Side-chain replacements in a nanobody against a Sesamum pentatricopeptide repeat protein

The starting design is a 118-residue nanobody that rests its CDR2 and nearby framework against the helices of a pentatricopeptide repeat-containing protein from Sesamum. Nothing here was assayed: all structures and effects on binding are model predictions.

Target: MRELGLMRDLLSYNHVLGLYASDGRYKDAVATFDEMLKSLIKPDDSTFKSLGIILLKCGVPKNAIEKLELIRKEDTERGLQAWTSTLSSVIDMDDDVTDDDV

Starting nanobody: QVQLVESGGGLVQAGGSLRLSCAASGSTSSILNMGWYRQAPGKQRDFLAVIIFDDLKIYADSVKGRFTISRDNAKNTAYLQMNSLKVEDTAVYYCAALLPSDSLPKYWGQGTQVTVSS

Modelled complex:
């Protein structure tokens, strides 16, 4: 039986993230990354390369992305928070008209 | 949980400046970031700027150099200083907040109208 989240490992998540980034499916990419984190799959440099491409295409300057990566290299938890906050800020995951705070 | 109220919008001539405020209330001690967005009629909502933690500021290319985001953590308030305004900056401006306990959803304000006349 097929379900969302069939991906079980880092290579599969990175592959799907790369495809979503190249196809301009940024909401799907962020949802995939969130699933990866909730599944306790530890992201690697390839993961953040794909996320960086998404941010560039969404109009975030390269120097801001480099800063996000420097933060991650110094402090993994703080870097992850900065990356997820930036992605959430730039990519609209909400419905078209209403908040989602239920 | 968190309520956001924008203020500071209005009518301004091209070349002018406005400062928007977004005051957060409620369960605000854990707000991770505050950001600014705008939506012009018939268009999708655009990201403008976000301030994460105390001091990490990220701007969209379209407003870099003209807009400045800041926050006052004691007041749980974010600001957007908008300089060198252009007619194409006319939009409803929204603020948003993200708490660390929420994965992706944001809390949104009601919006404030900014109209730039030539």

Numbering is sequential along each chain, not by an antibody scheme. The binder's Ile52, Phe53, Leu56 and Ile58 cover a largely nonpolar patch, while its Tyr37, Phe47 and Val50 gather around target Ser89. Each candidate is compared with the parent sequence, meaning the best design so far. Replacements are always in the binder.

The first candidate combines I52L, I58L and Y107I. Ile52 lies against target Ser85 and Thr86, Ile58 against Val60, Ala64, Leu68 and Thr86, and Tyr107 has no stable contact. Predicted affinity falls. Leu52 only grazes the target and Leu58 loses Val60 and Leu68, suggesting that side-chain branching matters here.

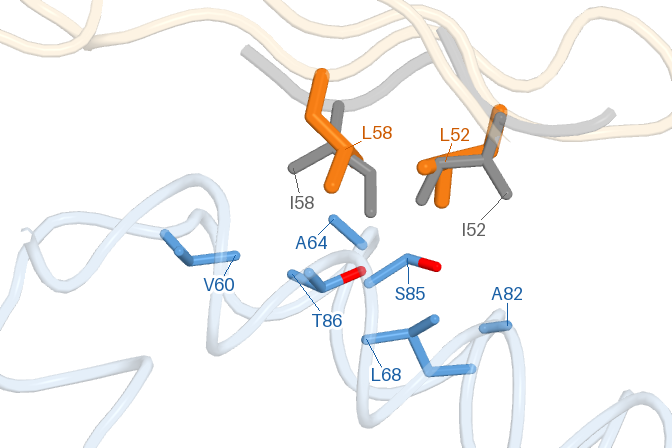
I52L and I58L near target Val60, Leu68, Ser85 and Thr86, with old side chains gray, new ones orange and target residues blue. Only one of the repeated predictions is pictured each time, with dashes for its possible hydrogen bonds; the description keeps to bonds found in a majority of the models.

Next come F53M and D55Q. Phe53 covers target Arg78, Gln81 and Ala82, while Asp55 brushes Arg78. Computed binding goes down. Gln55 hydrogen-bonds to Arg78, but Met53 keeps only Ala82, so the new bond may not repay the lost ring.

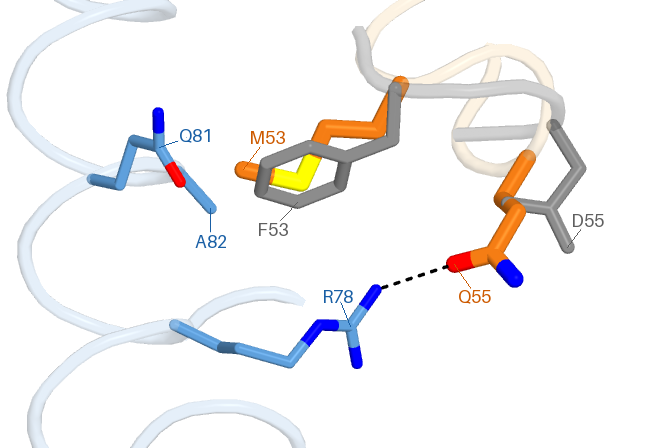
F53M and D55Q beside target Arg78, Gln81 and Ala82.

L32S, V50L and I58L alter a leucine skimming target Gln81 and Ser85, the valine on Ser89, and the isoleucine on the nonpolar patch. This candidate scores far below the parent sequence. The model cannot place it reliably, leaving the cause open.

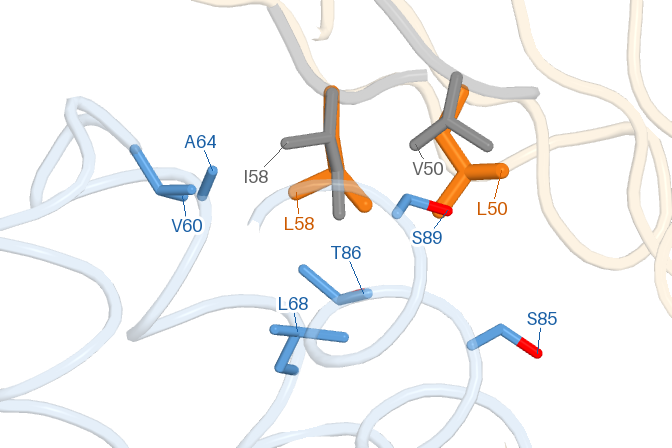
V50L and I58L with target Val60, Leu68, Thr86 and Ser89.

F53I replaces the ring over target Arg78, Gln81 and Ala82, and S103D a serine just reaching target Lys38. The pair is predicted to be harmful. Ile53 picks up Ile71 but loses Gln81, binder Leu56 leaves Ile71, and Asp103 stays marginal. A compact side chain may cover this spot less well than a ring.

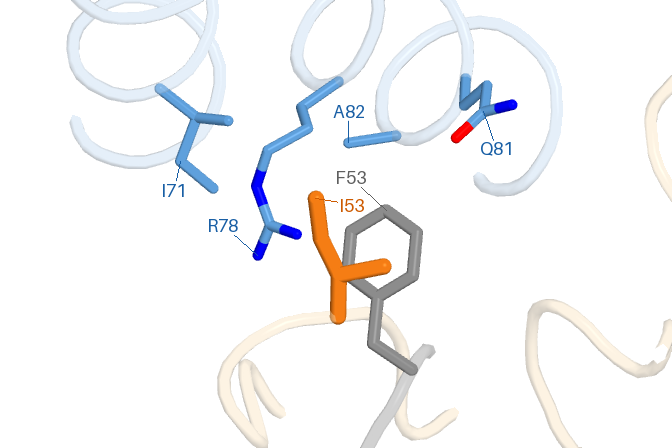
F53I among target Ile71, Arg78, Gln81 and Ala82.

I58E, L104R and Y107A change the isoleucine against target Val60 and Leu68, a leucine grazing Ser88, and the unengaged tyrosine. Predicted affinity falls sharply, and no dependable complex emerges. Burying a carboxylate among nonpolar groups is one plausible cost.

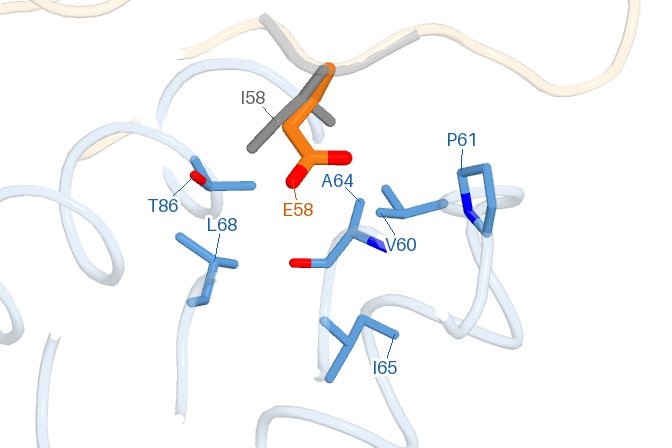
I58E, overlaid on the parent's pose, near target Val60, Ala64 and Leu68.

L56I and I58L swap isomers at two positions, where Leu56 contacts target Lys67 and Ile71, and Ile58 spans Val60 to Thr86. Computed binding goes down. Ile56 retains only Ile71, Leu58 misses Val60, and binder Asn33 loses its hydrogen bond to target Ser85. Either swap could be loosening the fit.

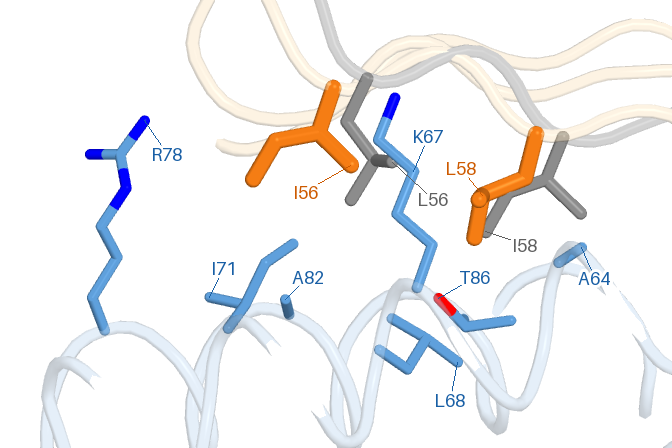
L56I and I58L against target Lys67, Leu68, Ile71 and Thr86.

L56Y and L104F put rings in place of the leucine on target Lys67 and Ile71 and the one near Ser88. They are predicted to be very harmful. The binding mode becomes uncertain, perhaps because of the added bulk.

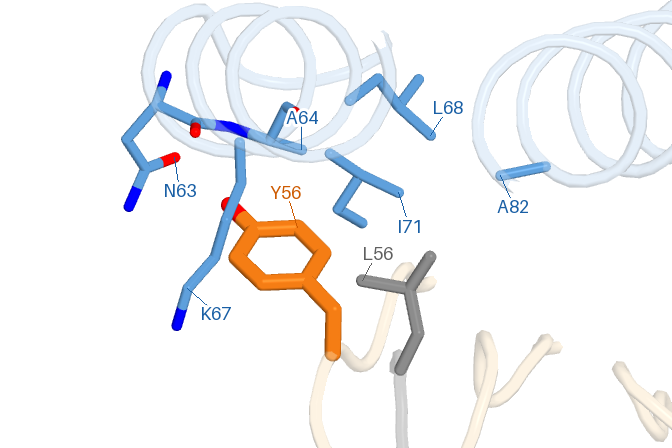
L56Y near target Lys67, Leu68 and Ile71.

With D55R and L56Q, the aspartate close to target Arg78 changes along with the leucine on Lys67 and Ile71. The candidate scores far below the parent sequence and has no trustworthy placement. Repulsion from Arg78 and lost nonpolar packing could both contribute.

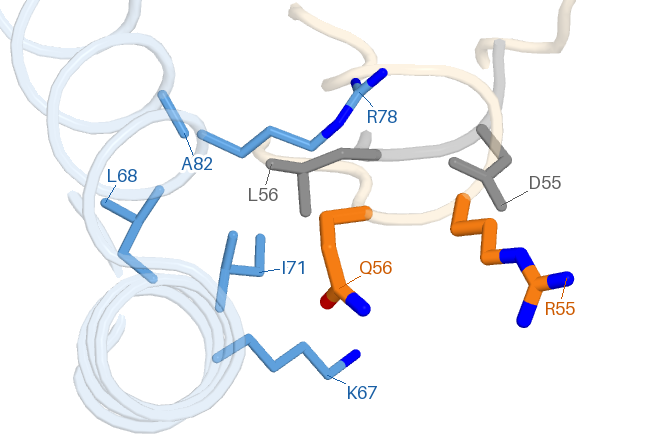
D55R and L56Q by target Lys67, Ile71 and Arg78.

F53Q and I58Q bring amides to the positions contacting target Arg78, Gln81 and Ala82, and Val60, Ala64, Leu68 and Thr86, respectively. Computed binding goes down steeply. The model settles on no arrangement, plausibly because both hydrophobic anchors are gone.

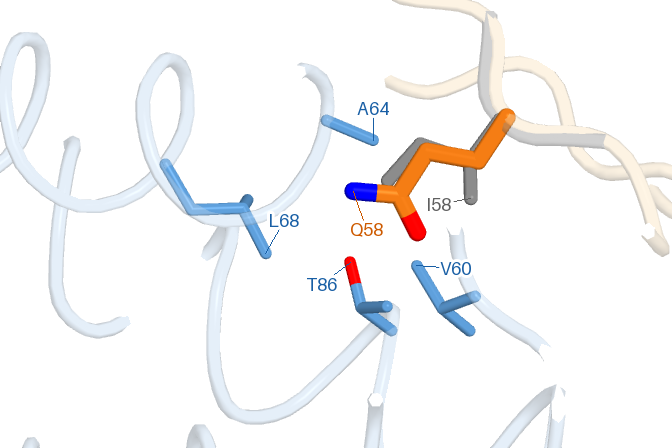
I58Q, overlaid on the parent's pose, with target Val60, Ala64, Leu68 and Thr86.

L32F and L98I replace peripheral leucines, one skimming target Gln81 and Ser85, the other Ser85 and Ser88. Predicted affinity falls. The nanobody shifts, with Ile98 meeting Ser89 and Phe32 finding no lasting partner. These contacts do not clearly explain the drop.

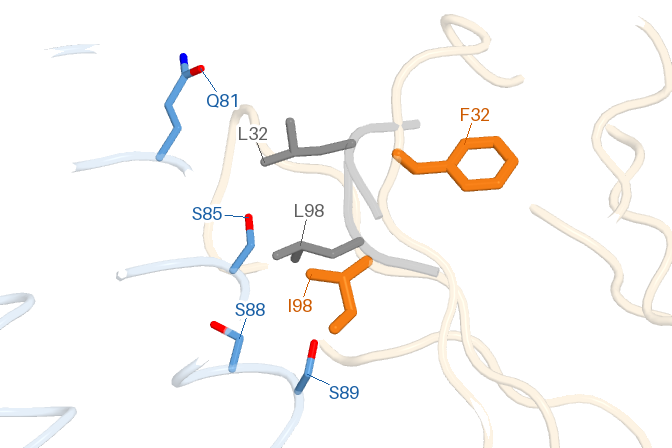
L32F and L98I near target Gln81, Ser85, Ser88 and Ser89.

L56Y and I58A enlarge the residue on target Lys67 and Ile71 and shrink the one on Val60 and Leu68. The result scores far below the parent sequence, with no reliable docking. Tyrosine may fit poorly, and alanine probably leaves the patch uncovered.

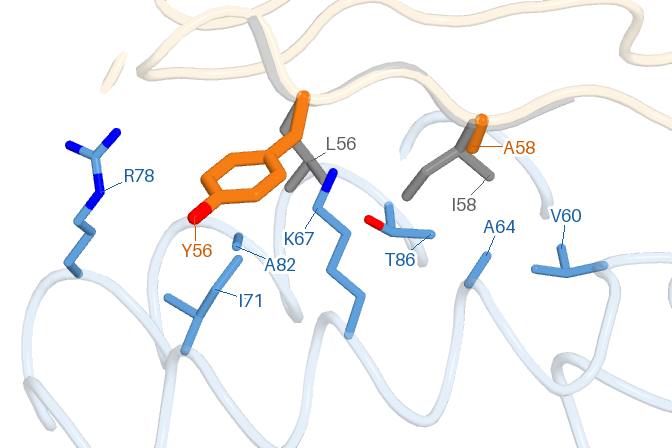
L56Y and I58A, overlaid on the parent's pose, near target Val60, Lys67 and Ile71.

V50H, I58R and Y107V affect the valine on target Ser89, the isoleucine on the Val60 patch and the free tyrosine. The combination is predicted to be very harmful. Its orientation is unresolved, but larger polar groups seem ill suited to those close-packed sites.

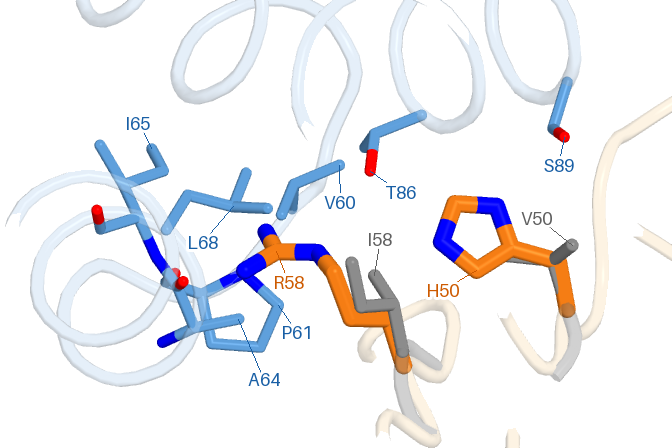
V50H and I58R, overlaid on the parent's pose, by target Val60, Leu68 and Ser89.

L56D, Y59D and L98R add charges in place of the leucine on target Lys67 and Ile71, a tyrosine brushing target Gly59 through Pro61, and the leucine near Ser85 and Ser88. Computed binding goes far down. With no credible complex to inspect, the cost cannot be assigned to any one charge.

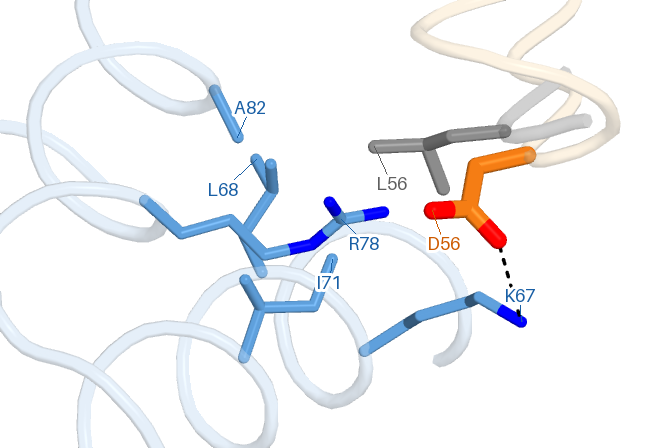
L56D beside target Lys67, Leu68 and Ile71.

L56I returns with P105T. Leu56 touches target Lys67 and Ile71, while Pro105 has no persistent contact. Predicted affinity rises, and this becomes the parent sequence. Ile56 holds Ile71 and Thr105 stays unengaged, while binder Leu98 now packs against target Ser88 and Phe53 loses Ala82. Removing proline may let CDR3 settle differently. The result also casts suspicion on I58L in the earlier pairing with L56I, though neither comparison isolates a replacement.

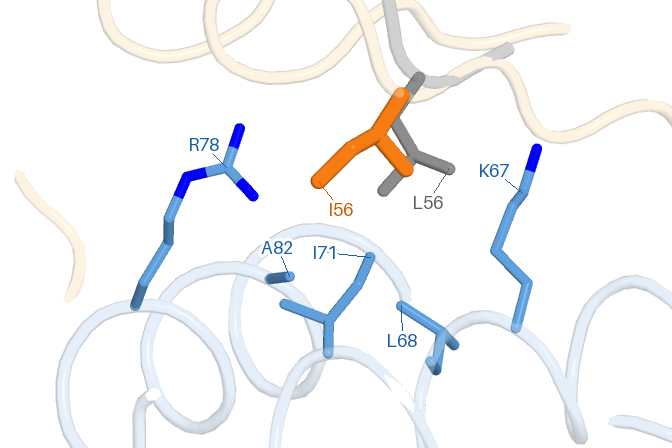
L56I with target Lys67, Leu68 and Ile71.

V50G and D55M remove the valine on target Ser89 and the aspartate that, in this parent, forms a salt bridge with Arg78. Predicted affinity falls a long way. Gly50 loses contact, Met55 merely grazes Lys67, and the nanobody moves, taking Ile56 off target Ile71. Losing both packing and a charge pair probably unseats it.

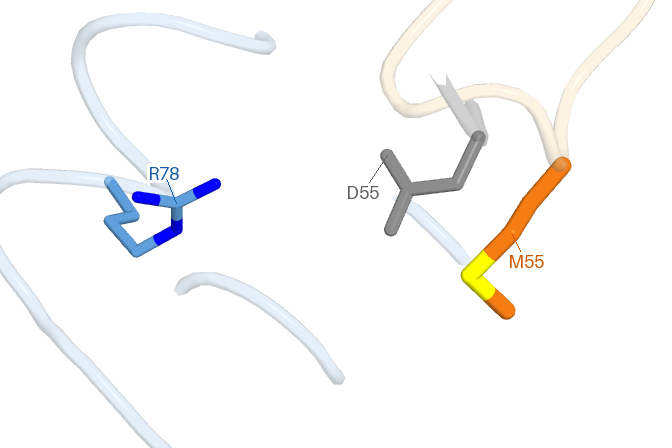
D55M next to target Arg78.

V50I, P100S and K106R follow. Val50 sits on target Ser89, Pro100 has no regular partner, and Lys106 touches Ser89 and hydrogen-bonds to the Ser88 backbone. The candidate scores above the parent sequence and replaces it. Ile50 reaches both Thr86 and Ser89, Ser100 remains free, and Arg106 bonds to the Ser89 backbone and pairs with Asp92. Fuller packing or the salt bridge may outweigh a few contacts lost elsewhere.

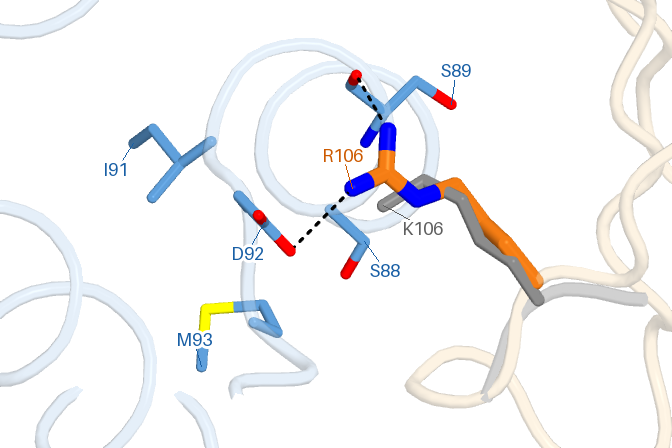
K106R near target Ser88, Ser89 and Asp92.

N33A and R106K replace an asparagine hydrogen-bonded to target Ser85 and Ser89, and the arginine engaging Ser89 and Asp92. Computed binding goes up, and both are kept. Ala33 only brushes Ser85, and Ile50 moves onto that serine. The restored Lys106 bonds to the target backbone at Ser88, Ile91 and Val97 and forms a salt bridge with Asp96, which binder Trp108 also hydrogen-bonds. Earlier parents had lysine without this network, so it probably depends on the surrounding replacements.

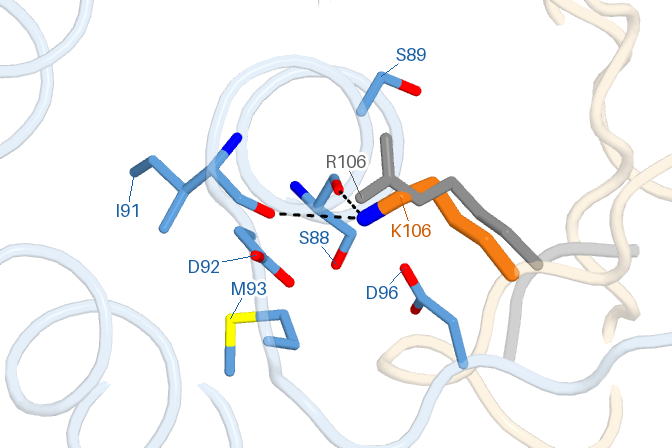
R106K among target Ser88, Ile91, Asp92 and Asp96.

That candidate is the best overall. It carries N33A, V50I, L56I, P100S and P105T, has a confidently modelled interface, and its predicted binding is far above that of the start.

Final nanobody: QVQLVESGGGLVQAGGSLRLSCAASGSTSSILAMGWYRQAPGKQRDFLAIIIFDDIKIYADSVKGRFTISRDNAKNTAYLQMNSLKVEDTAVYYCAALLSSDSLTKYWGQGTQVTVSS

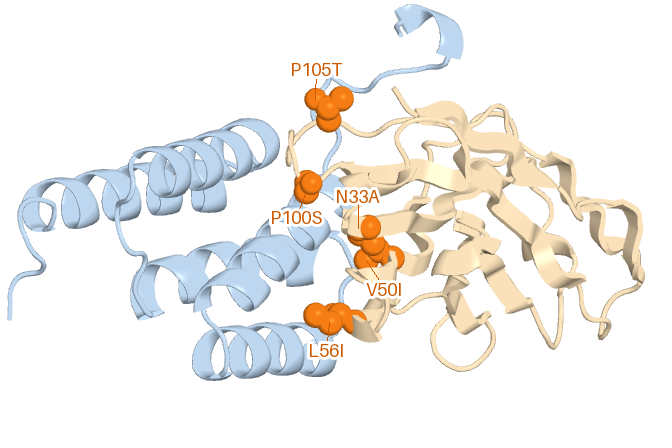
The final complex, with the target pale blue, the binder pale orange and side chains that differ from the start as orange spheres.

The predictions favor a hydrophobic CDR2 against this target's helices: isoleucines at binder positions 50 and 52 around target Ser85, Phe53 over Arg78 and Gln81, Ile56 on Ile71, and Ile58 on Ala64 and Leu68. Binder Tyr37 and Phe47 support these at target Ser89. Charges fit at the edges, with binder Asp55 opposite target Arg78 and Lys106 opposite Asp96. CDR3 appears to do well without its prolines, with Leu98 on target Ser85 and Ser88 and Lys106 through Trp108 along target Asp96 and Val97.

The predictions disfavor giving up Phe53 or Asp55, putting polar, charged or aromatic residues at 56, and replacing Ile58, even with leucine. At 50, candidates with glycine, histidine or leucine all score poorly. Because replacements always came in groups, these preferences are inferences from combinations.